Reshaping a nanobody against a RidA family protein

An arginine stood out from a helix of our target, a RidA family protein from Pseudomonadota, placing a positive charge beside a hydrophobic patch. That surface and the neighbouring loops made up the site for a nanobody. All the structures were modelled, and it was computation, not experiment, that judged whether a substitution strengthened binding, weakened it or left it alone.

The target had this sequence: MPKEIIHSQSAPTTGFTNQNTPSPLAQAIRAGDFLYVSGQGPLNPETKEVVSEDIREQTVQVLTNLRSVLEAGGATMAQVVNMRVCLRDVADFPAFNETFREFMQGEKTTRTCTGGTPHRKGVNVEVDCVAYLG

The nanobody started as: EVQLLESGGGEVQPGGSLRLSCAASGSGFDRADMSWYRQAPGKQREWVSTILYDETKFYAESVKGRFTISRDNAKNTLYLQMSSLRAEDTAVYYCARTDYYIDPSKKAKAYWGQGTLVTVKP

Structure prediction before any mutation:
């Protein structure tokens, strides 16, 4: 079955590093019953800028961007079965996790959270996910 | 057209309370995510709190436990109840609204109010 490219104008362009270079990434790809969503940073989708240095605000924006891409692919946050989280500073984990817990409203998913360096300057958290549509 | 108008600012003693309101015009308030930001003189704008359309609430560390965000979708109004106010809470407070669309062809749209001044006296 062919993969399907998914895009939402309510979420930032994924993989964009300057306006003259096309992104090599899709925001999401649907493959059978699964939707694979590229890592989302805390970019304001209108301005394309990182919302702030605040980890809680960044986490809300990241998860809101994931929500927009999921909806464009016909999925909801409740259908997410896996997430990978990259935190620039692992000391942010308690604030990130509290915000994440509130956002998910009791919905369960699998998750790996690691320290690392998200590639975009100013980004303190980046999250990708997989949703099951079946 | 969406317009946002803040009110309820004023002067208050340390430890005091204020309730800010943000009246929204236009349609779609019940599907919008709403936020409060603040800006002290000479400083960058700072996120205070966000309430999603489903009423899920988030707070900046500096205000957690002292401020409560809420919304009344019947009145198209966003609120911020501020208590235990401190001098560092002095700022112009701005209401912000972001519309996100299920329709993948529609861009997210942000709206800002004009601000209301809160002054906490020394």
């Amino acid at each position: 079955m062919p993969k399907e490219i998914i895009h939402s104008q309510s979420a930032p362009t994924t993989g964009f590093t300057n306006q003259n270079t096309p992104s090599p990434l899709a925001q999401a790809i649907r493959a059978g019953d699964f939707l694979y969503v590229s890592g989302q940073g805390p970019l304001n989708p209108e301005t394309k800028e990182v919302v702030s240095e605040d980890i809680r605000e960044q986490t809300v924006q990241v998860l809101t961007n994931l929500r927009s891409v999921l909806e464009a692919g016909g999925a909801t946050m409740a259908q997410v079965v896996n997430m990978r989280v990259c935190l620039r500073d692992v000391a942010d984990f308690p604030a990130f996790n509290e915000t994440f817990r509130e956002f998910m409203q009791g919905e369960k998913t699998t998750r790996t959270c690691t320290g690392g360096t998200p590639h975009r300057k100013g980004v303190n958290v980046e999250v990708d996910c997989v949703a099951y549509l079946g | 057209e969406v317009q946002l108008l803040e009110s309820g600012g004023g002067e208050v003693q340390p430890g005091g309370s204020l309730r800010l309101s943000c009246a929204a015009s236009g349609s779609g308030f019940d599907r919008a995510d709403m936020s409060w930001y603040r800006q002290a003189p000479g400083k960058q704008r700072e996120w205070v709190s966000t309430i999603l359309y489903d009423e899920t609430k988030f707070y900046a560390e500096s205000v957690k436990g002292r401020f409560t965000i809420s919304r009344d979708n019947a009145k198209n109004t966003l609120y911020l109840q501020m208590s235990s106010l401190r001098a560092e809470d002095t700022a112009v407070y701005y209401c912000a609204r972001t519309d996100y669309y299920i329709d993948p062809s529609k861009k997210a749209k942000a709206y800002w109010g004009q601000g209301t001044l809160v002054t906490v006296k020394p």

Residues were numbered sequentially along each chain, not by an antibody scheme. That target arginine, Arg67, formed a salt bridge with Asp33 in the nanobody's CDR1. CDR2 covered the patch around the target's Phe103, the framework met its Arg56 and Glu57, and CDR3 reached the loops carrying its Ser10 and Glu46. Each mutant was made from, and compared with, the best design so far, which I'll call the baseline.

We began with alanine in place of Tyr53, in CDR2, and computed binding went down sharply. The tyrosine had only grazed the target's Arg67, and alanine made no lasting contact. So light a touch hardly explained the loss, though the ring may also have supported its own loop.

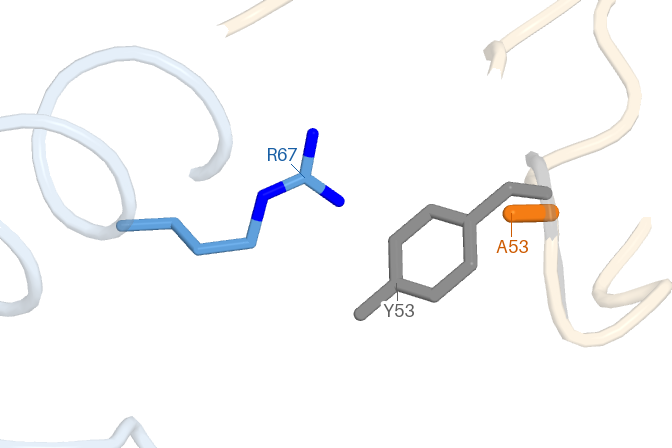
Alanine (orange) in place of Tyr53 (gray), with the target's Arg67 (blue). These views use one predicted model apiece and draw its polar contacts as dashes; the text follows the consensus of the predictions, so the two can differ.

With tyrosine in place of Phe58, also in CDR2, the modelled interface deteriorated badly. The phenylalanine had nestled among the target's Val60, Thr99, Glu102 and Phe103, whereas the mutant could not be placed reliably. Perhaps this largely nonpolar spot had no room or partner for the added hydroxyl.

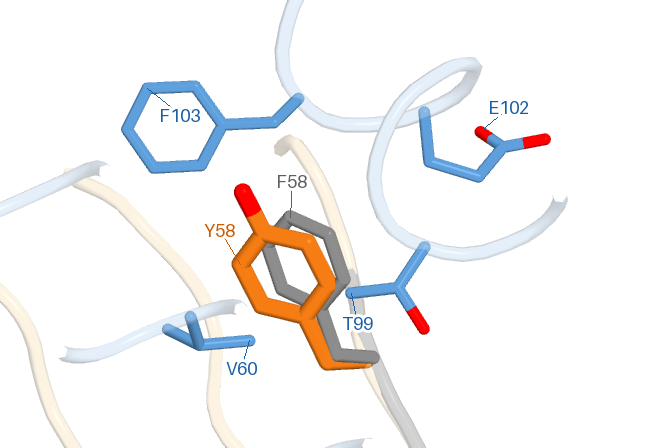
Tyrosine in place of Phe58, overlaid on the baseline pose, with the target's Val60, Thr99, Glu102 and Phe103.

Asparagine in place of Phe58 was expected to reduce affinity greatly. No dependable complex emerged. A small polar amide probably could not replace the ring's broad contact with the target's Val60 and Phe103.

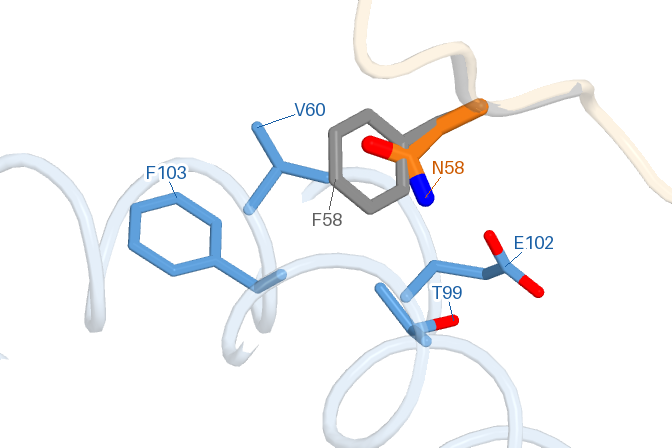
Asparagine in place of Phe58, overlaid on the baseline pose, with the target's Val60, Thr99, Glu102 and Phe103.

One position along, valine in place of Tyr59 sent computed binding far down. Both side chains merely brushed the target's Arg56, so the contacts left this result unexplained.

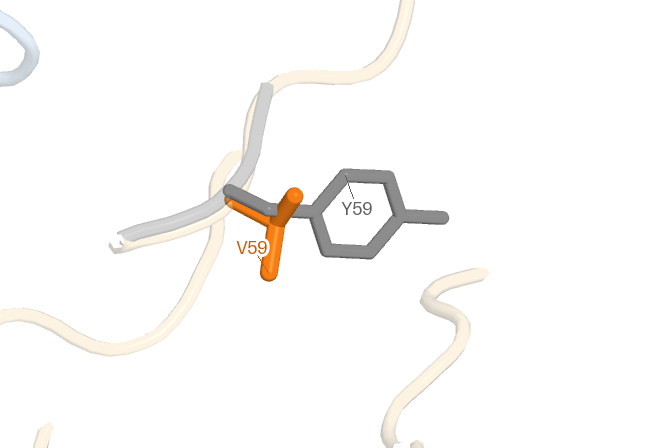
Valine in place of Tyr59, with no target residue near enough to draw.

In CDR1, isoleucine in place of Asp33 made the modelled interface much worse. It removed the carboxylate that had paired with the target's Arg67, and the nanobody's position became uncertain. A hydrocarbon was presumably a poor neighbour for that positive charge.

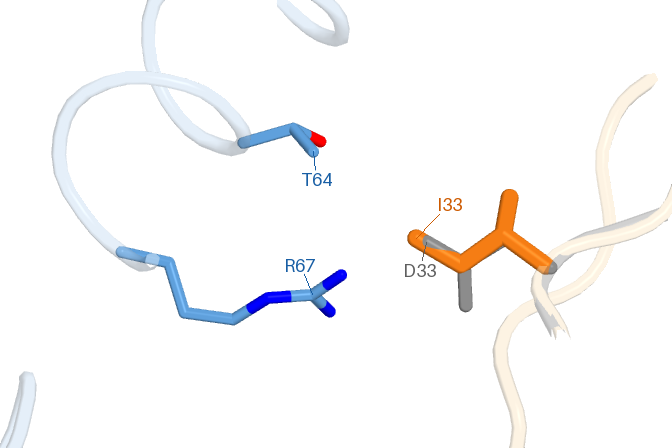
Isoleucine in place of Asp33, overlaid on the baseline pose, with the target's Thr64 and Arg67.

Next came glutamate in place of Tyr59, and computed binding fell steeply. The tyrosine's faint contact with the target's Arg56 gave way to no clear binding mode, although an acid might have attracted that arginine. Together with the valine result, this suggested a role for the ring in shaping the nanobody itself.

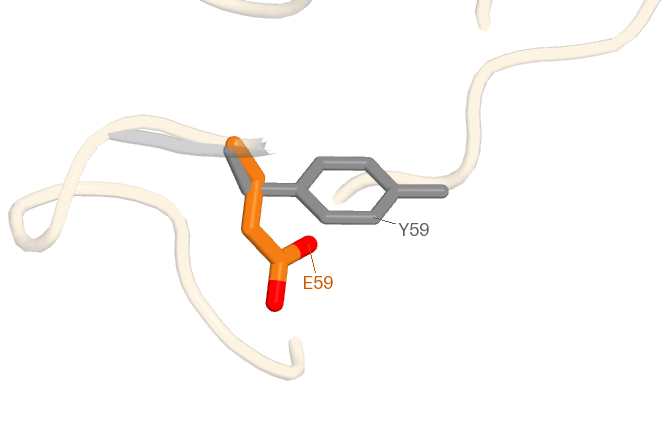
Glutamate in place of Tyr59, overlaid on the baseline pose, with no target residue near enough to draw.

One mutant combined tyrosine in place of Leu52 in CDR2 with serine in place of Tyr100 and lysine in place of Ala108 in CDR3. It was expected to reduce affinity severely. Leu52 had rested on the target's Phe103. Tyr100 had hydrogen-bonded to the target's Gln61 and leaned on its Thr64, while Ala108 had fitted against its Ser10 and Pro45. The mutant had no trustworthy placement. Crowding and lost contacts were both plausible, but no single substitution could be blamed.

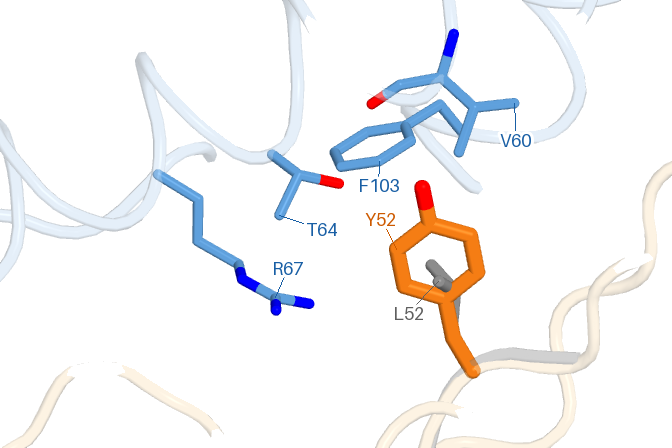
Tyrosine in place of Leu52, overlaid on the baseline pose, with the target's Val60, Thr64, Arg67 and Phe103.

Another combined isoleucine in place of Thr56 in CDR2 with proline in place of Lys107 and arginine in place of Lys109 in CDR3. Computed binding went up, and all three entered the baseline. Threonine had lain against the target's Gln105 alone, whereas isoleucine also reached its Glu102 and Phe103. Proline only skimmed the target's Gln9 and Ser10, where lysine had pressed on Gln9, and position 109 stayed at the fringe of the target's Glu46. Wider hydrophobic coverage was an appealing explanation, but the substitutions came together, so the credit could not be divided.

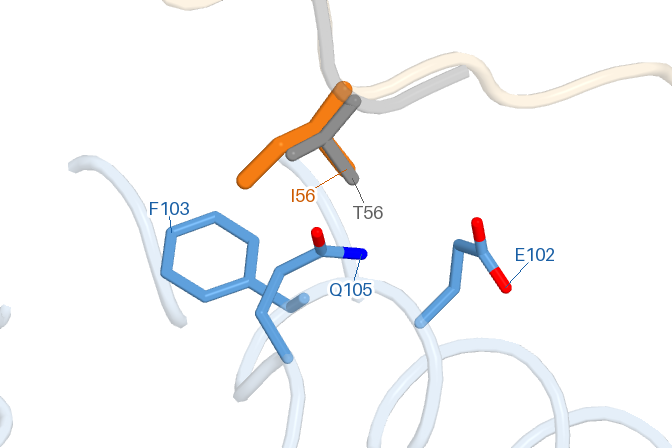
Isoleucine in place of Thr56, with the target's Glu102, Phe103 and Gln105.

With phenylalanine in place of Tyr53, aspartate in place of Pro107 and tyrosine in place of Ala108, the modelled interface deteriorated greatly. In this baseline Tyr53 lay along the target's Arg67, Pro107 lightly met its Gln9 and Ser10, and Ala108 sat against its Ser10 and Pro45. The mutant found no convincing fit. A ring at 108 may have been too bulky, though the missing hydroxyl or the new charge could equally have mattered.

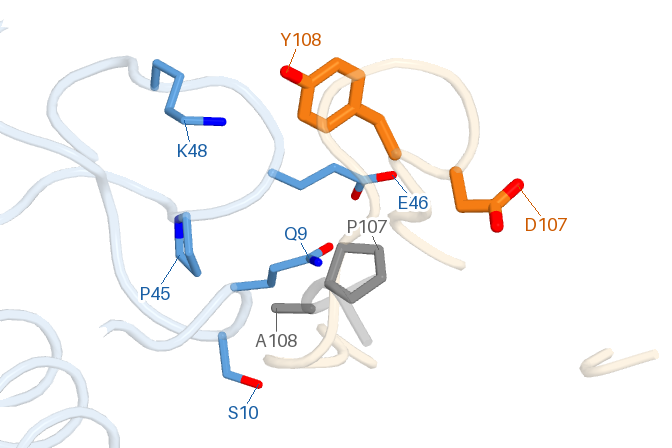
Tyrosine in place of Ala108 and aspartate in place of Pro107, overlaid on the baseline pose, with the target's Gln9, Ser10, Pro45, Glu46 and Lys48.

Isoleucine in place of Phe58 brought a large drop in computed binding. The ring's seat among the target's Val60, Thr99, Glu102 and Phe103 had no reliable counterpart in the mutant. Being hydrophobic was apparently not enough, just as being aromatic had not been enough for tyrosine. The site seemed to prefer a flat, wholly nonpolar ring.

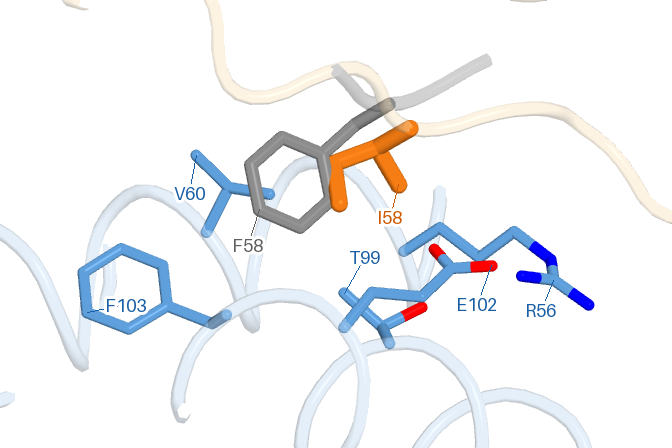
Isoleucine in place of Phe58, with the target's Arg56, Val60, Thr99, Glu102 and Phe103.

In CDR3, serine in place of Tyr101 was expected to reduce affinity by a wide margin. The tyrosine's link to the target had been a backbone hydrogen bond with Ser10, and the mutant's arrangement was unresolved. That bond alone explained little, and the large side chain may have braced the loop.

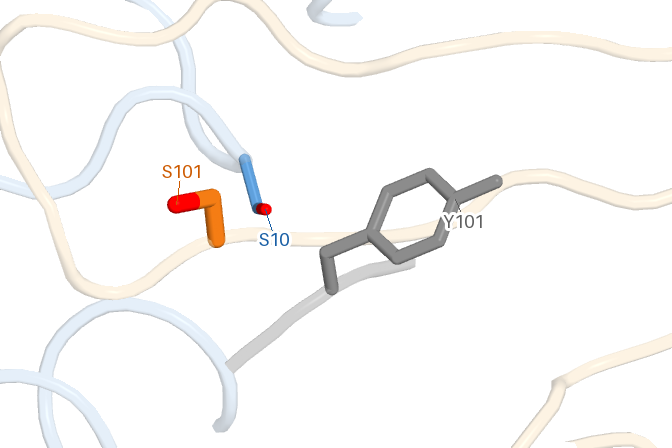
Serine in place of Tyr101, with the target's Ser10.

When asparagine stood in place of Ile56, computed binding plunged. Isoleucine had covered the target's Glu102, Phe103 and Gln105, but the mutant settled into no definite position. Since the two side chains were similar in size, this pointed to the value of nonpolar surface, and perhaps a branched shape, at the edge of the patch.

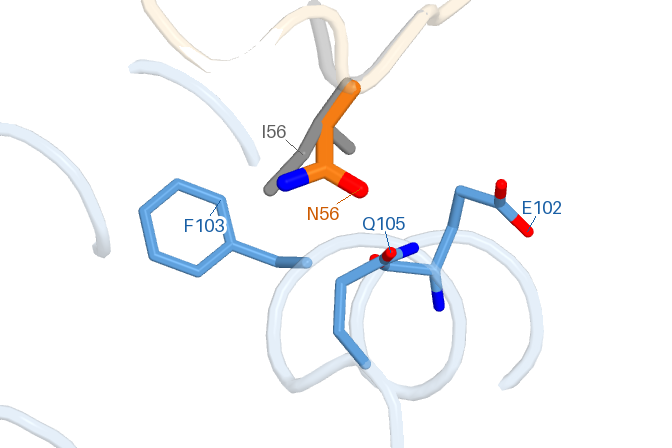
Asparagine in place of Ile56, overlaid on the baseline pose, with the target's Glu102, Phe103 and Gln105.

With glutamate in place of the nanobody's Asp54, in CDR2, the modelled interface improved, and this mutant became the baseline. Either acid formed a salt bridge with the target's Arg67. Elsewhere, the target's Glu71 gained a salt bridge from the nanobody's Arg31 and a hydrogen bond from its Tyr53, while framework Trp47 lost contact with the target's own Asp54. The extra methylene may have preserved the charge pair while letting nearby residues settle differently.

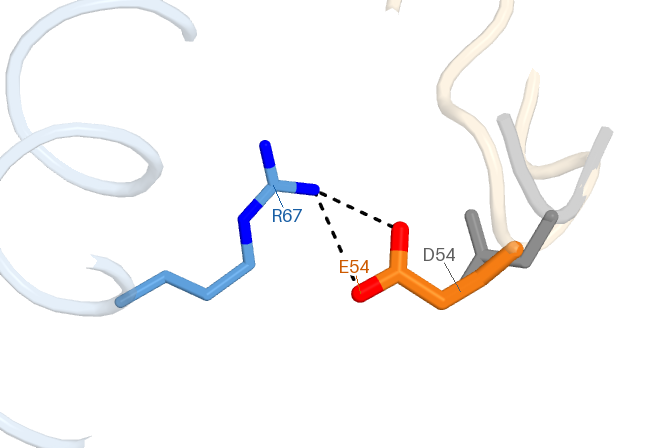
Glutamate in place of the nanobody's Asp54, with the target's Arg67.

Valine in place of Pro107 left computed binding about where it was. By now the proline rested against the target's Gln9, and valine did likewise, suggesting that either compact nonpolar residue would serve. The baseline kept proline.

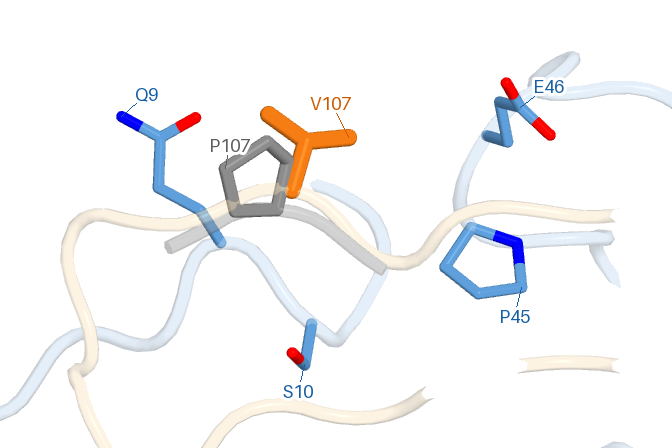
Valine in place of Pro107, with the target's Gln9, Ser10, Pro45 and Glu46.

Arginine in place of Thr98, in CDR3, was expected to enhance affinity and was carried forward. Threonine had made no persistent contact. Arginine hydrogen-bonded to the target's Asn44, lay against its Pro45 and formed a salt bridge with its Glu46, although the nanobody's Ala108 lost contact with that proline. Length and positive charge together probably let it engage an acidic loop beyond threonine's reach.

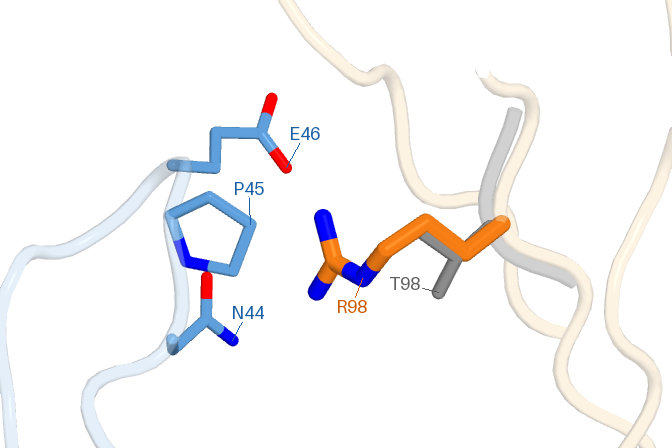
Arginine in place of Thr98, with the target's Asn44, Pro45 and Glu46.

Serine in place of Tyr53 caused the modelled interface to deteriorate sharply. The ring had lain against the target's Arg67, and serine held no stable contact. The nanobody's Arg31 also lost its salt bridge to the target's Glu71, and its Arg98 let go of the target's Asn44 and Pro45. New contacts from Pro104 and Ala108 to the target's Ser8 and Pro45, respectively, did not compensate. As with alanine, a small residue here seemed unable to support the wider interface.

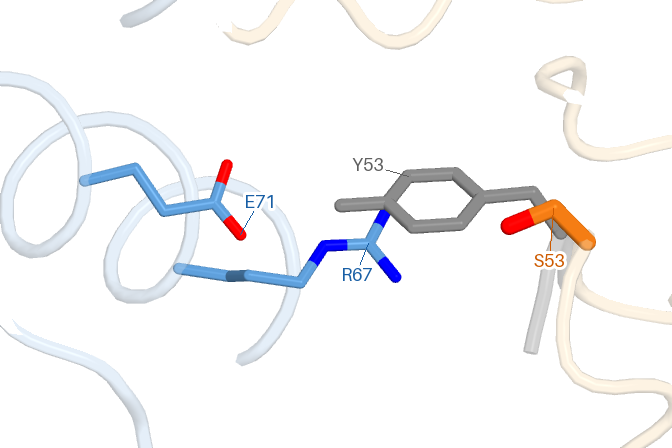
Serine in place of Tyr53, with the target's Arg67 and Glu71.

With aspartate in place of Leu52, computed binding went down heavily. Leucine had leaned on the target's Phe103, and the mutant yielded no credible complex. Burying a carboxylate against that ring would likely have meant shedding water for little return.

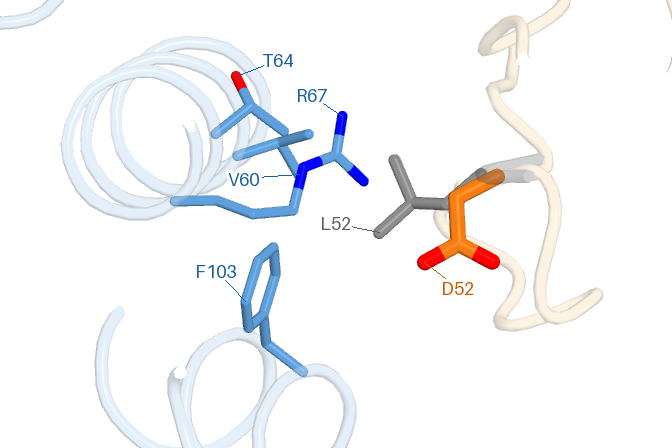
Aspartate in place of Leu52, overlaid on the baseline pose, with the target's Val60, Thr64, Arg67 and Phe103.

Tyrosine in place of Lys57, in CDR2, was expected to leave affinity essentially unchanged. Both residues made only glancing contact with the target's Glu102, so the positive charge apparently contributed little. Lysine stayed.

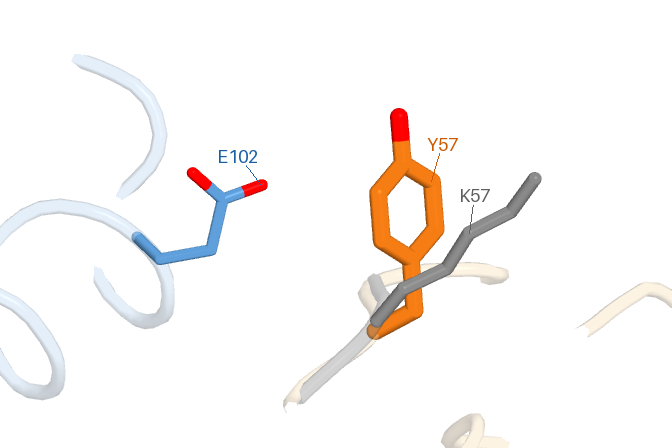
Tyrosine in place of Lys57, with the target's Glu102.

The best design overall thus carried Glu54, Ile56, Arg98, Pro107 and Arg109 as its substitutions. Its computed binding was far above that of the starting nanobody, and its interface was predicted with confidence.

Its sequence was: EVQLLESGGGEVQPGGSLRLSCAASGSGFDRADMSWYRQAPGKQREWVSTILYEEIKFYAESVKGRFTISRDNAKNTLYLQMSSLRAEDTAVYYCARRDYYIDPSKPARAYWGQGTLVTVKP

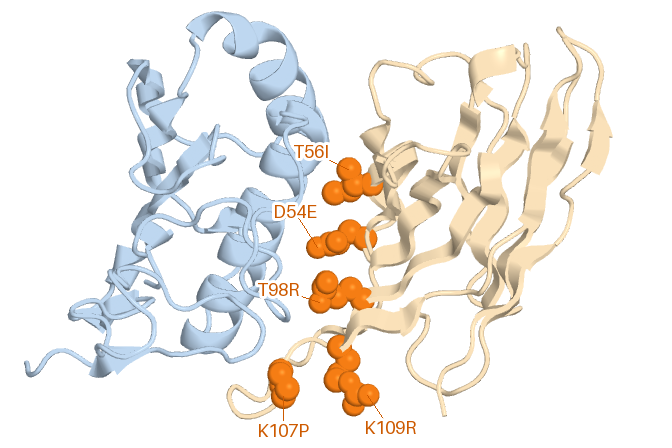
The whole final complex, with the target pale blue, the nanobody pale orange and the side chains that differ from the start as orange spheres.

So what did this target want from a binder? On the patch around its Phe103, the predictions favored closely fitted nonpolar side chains: phenylalanine at binder position 58, leucine at 52 and isoleucine at 56. Around its Arg67 they favored acids at 33 and 54, with glutamate preferred at 54, and tyrosine at 53. For the loop bearing its Glu46, they favored the long, positive arginine at 98.

The predictions also favored keeping the binder's Tyr59 and Tyr101 despite their modest contacts, while positions 57 and 107 showed some latitude. They argued against polar replacements on the hydrophobic patch, removing the charge at 33, shrinking Tyr53, or exchanging Phe58 even for a close relative. Bulk at 108 remained suspect, though it was only tried alongside other substitutions.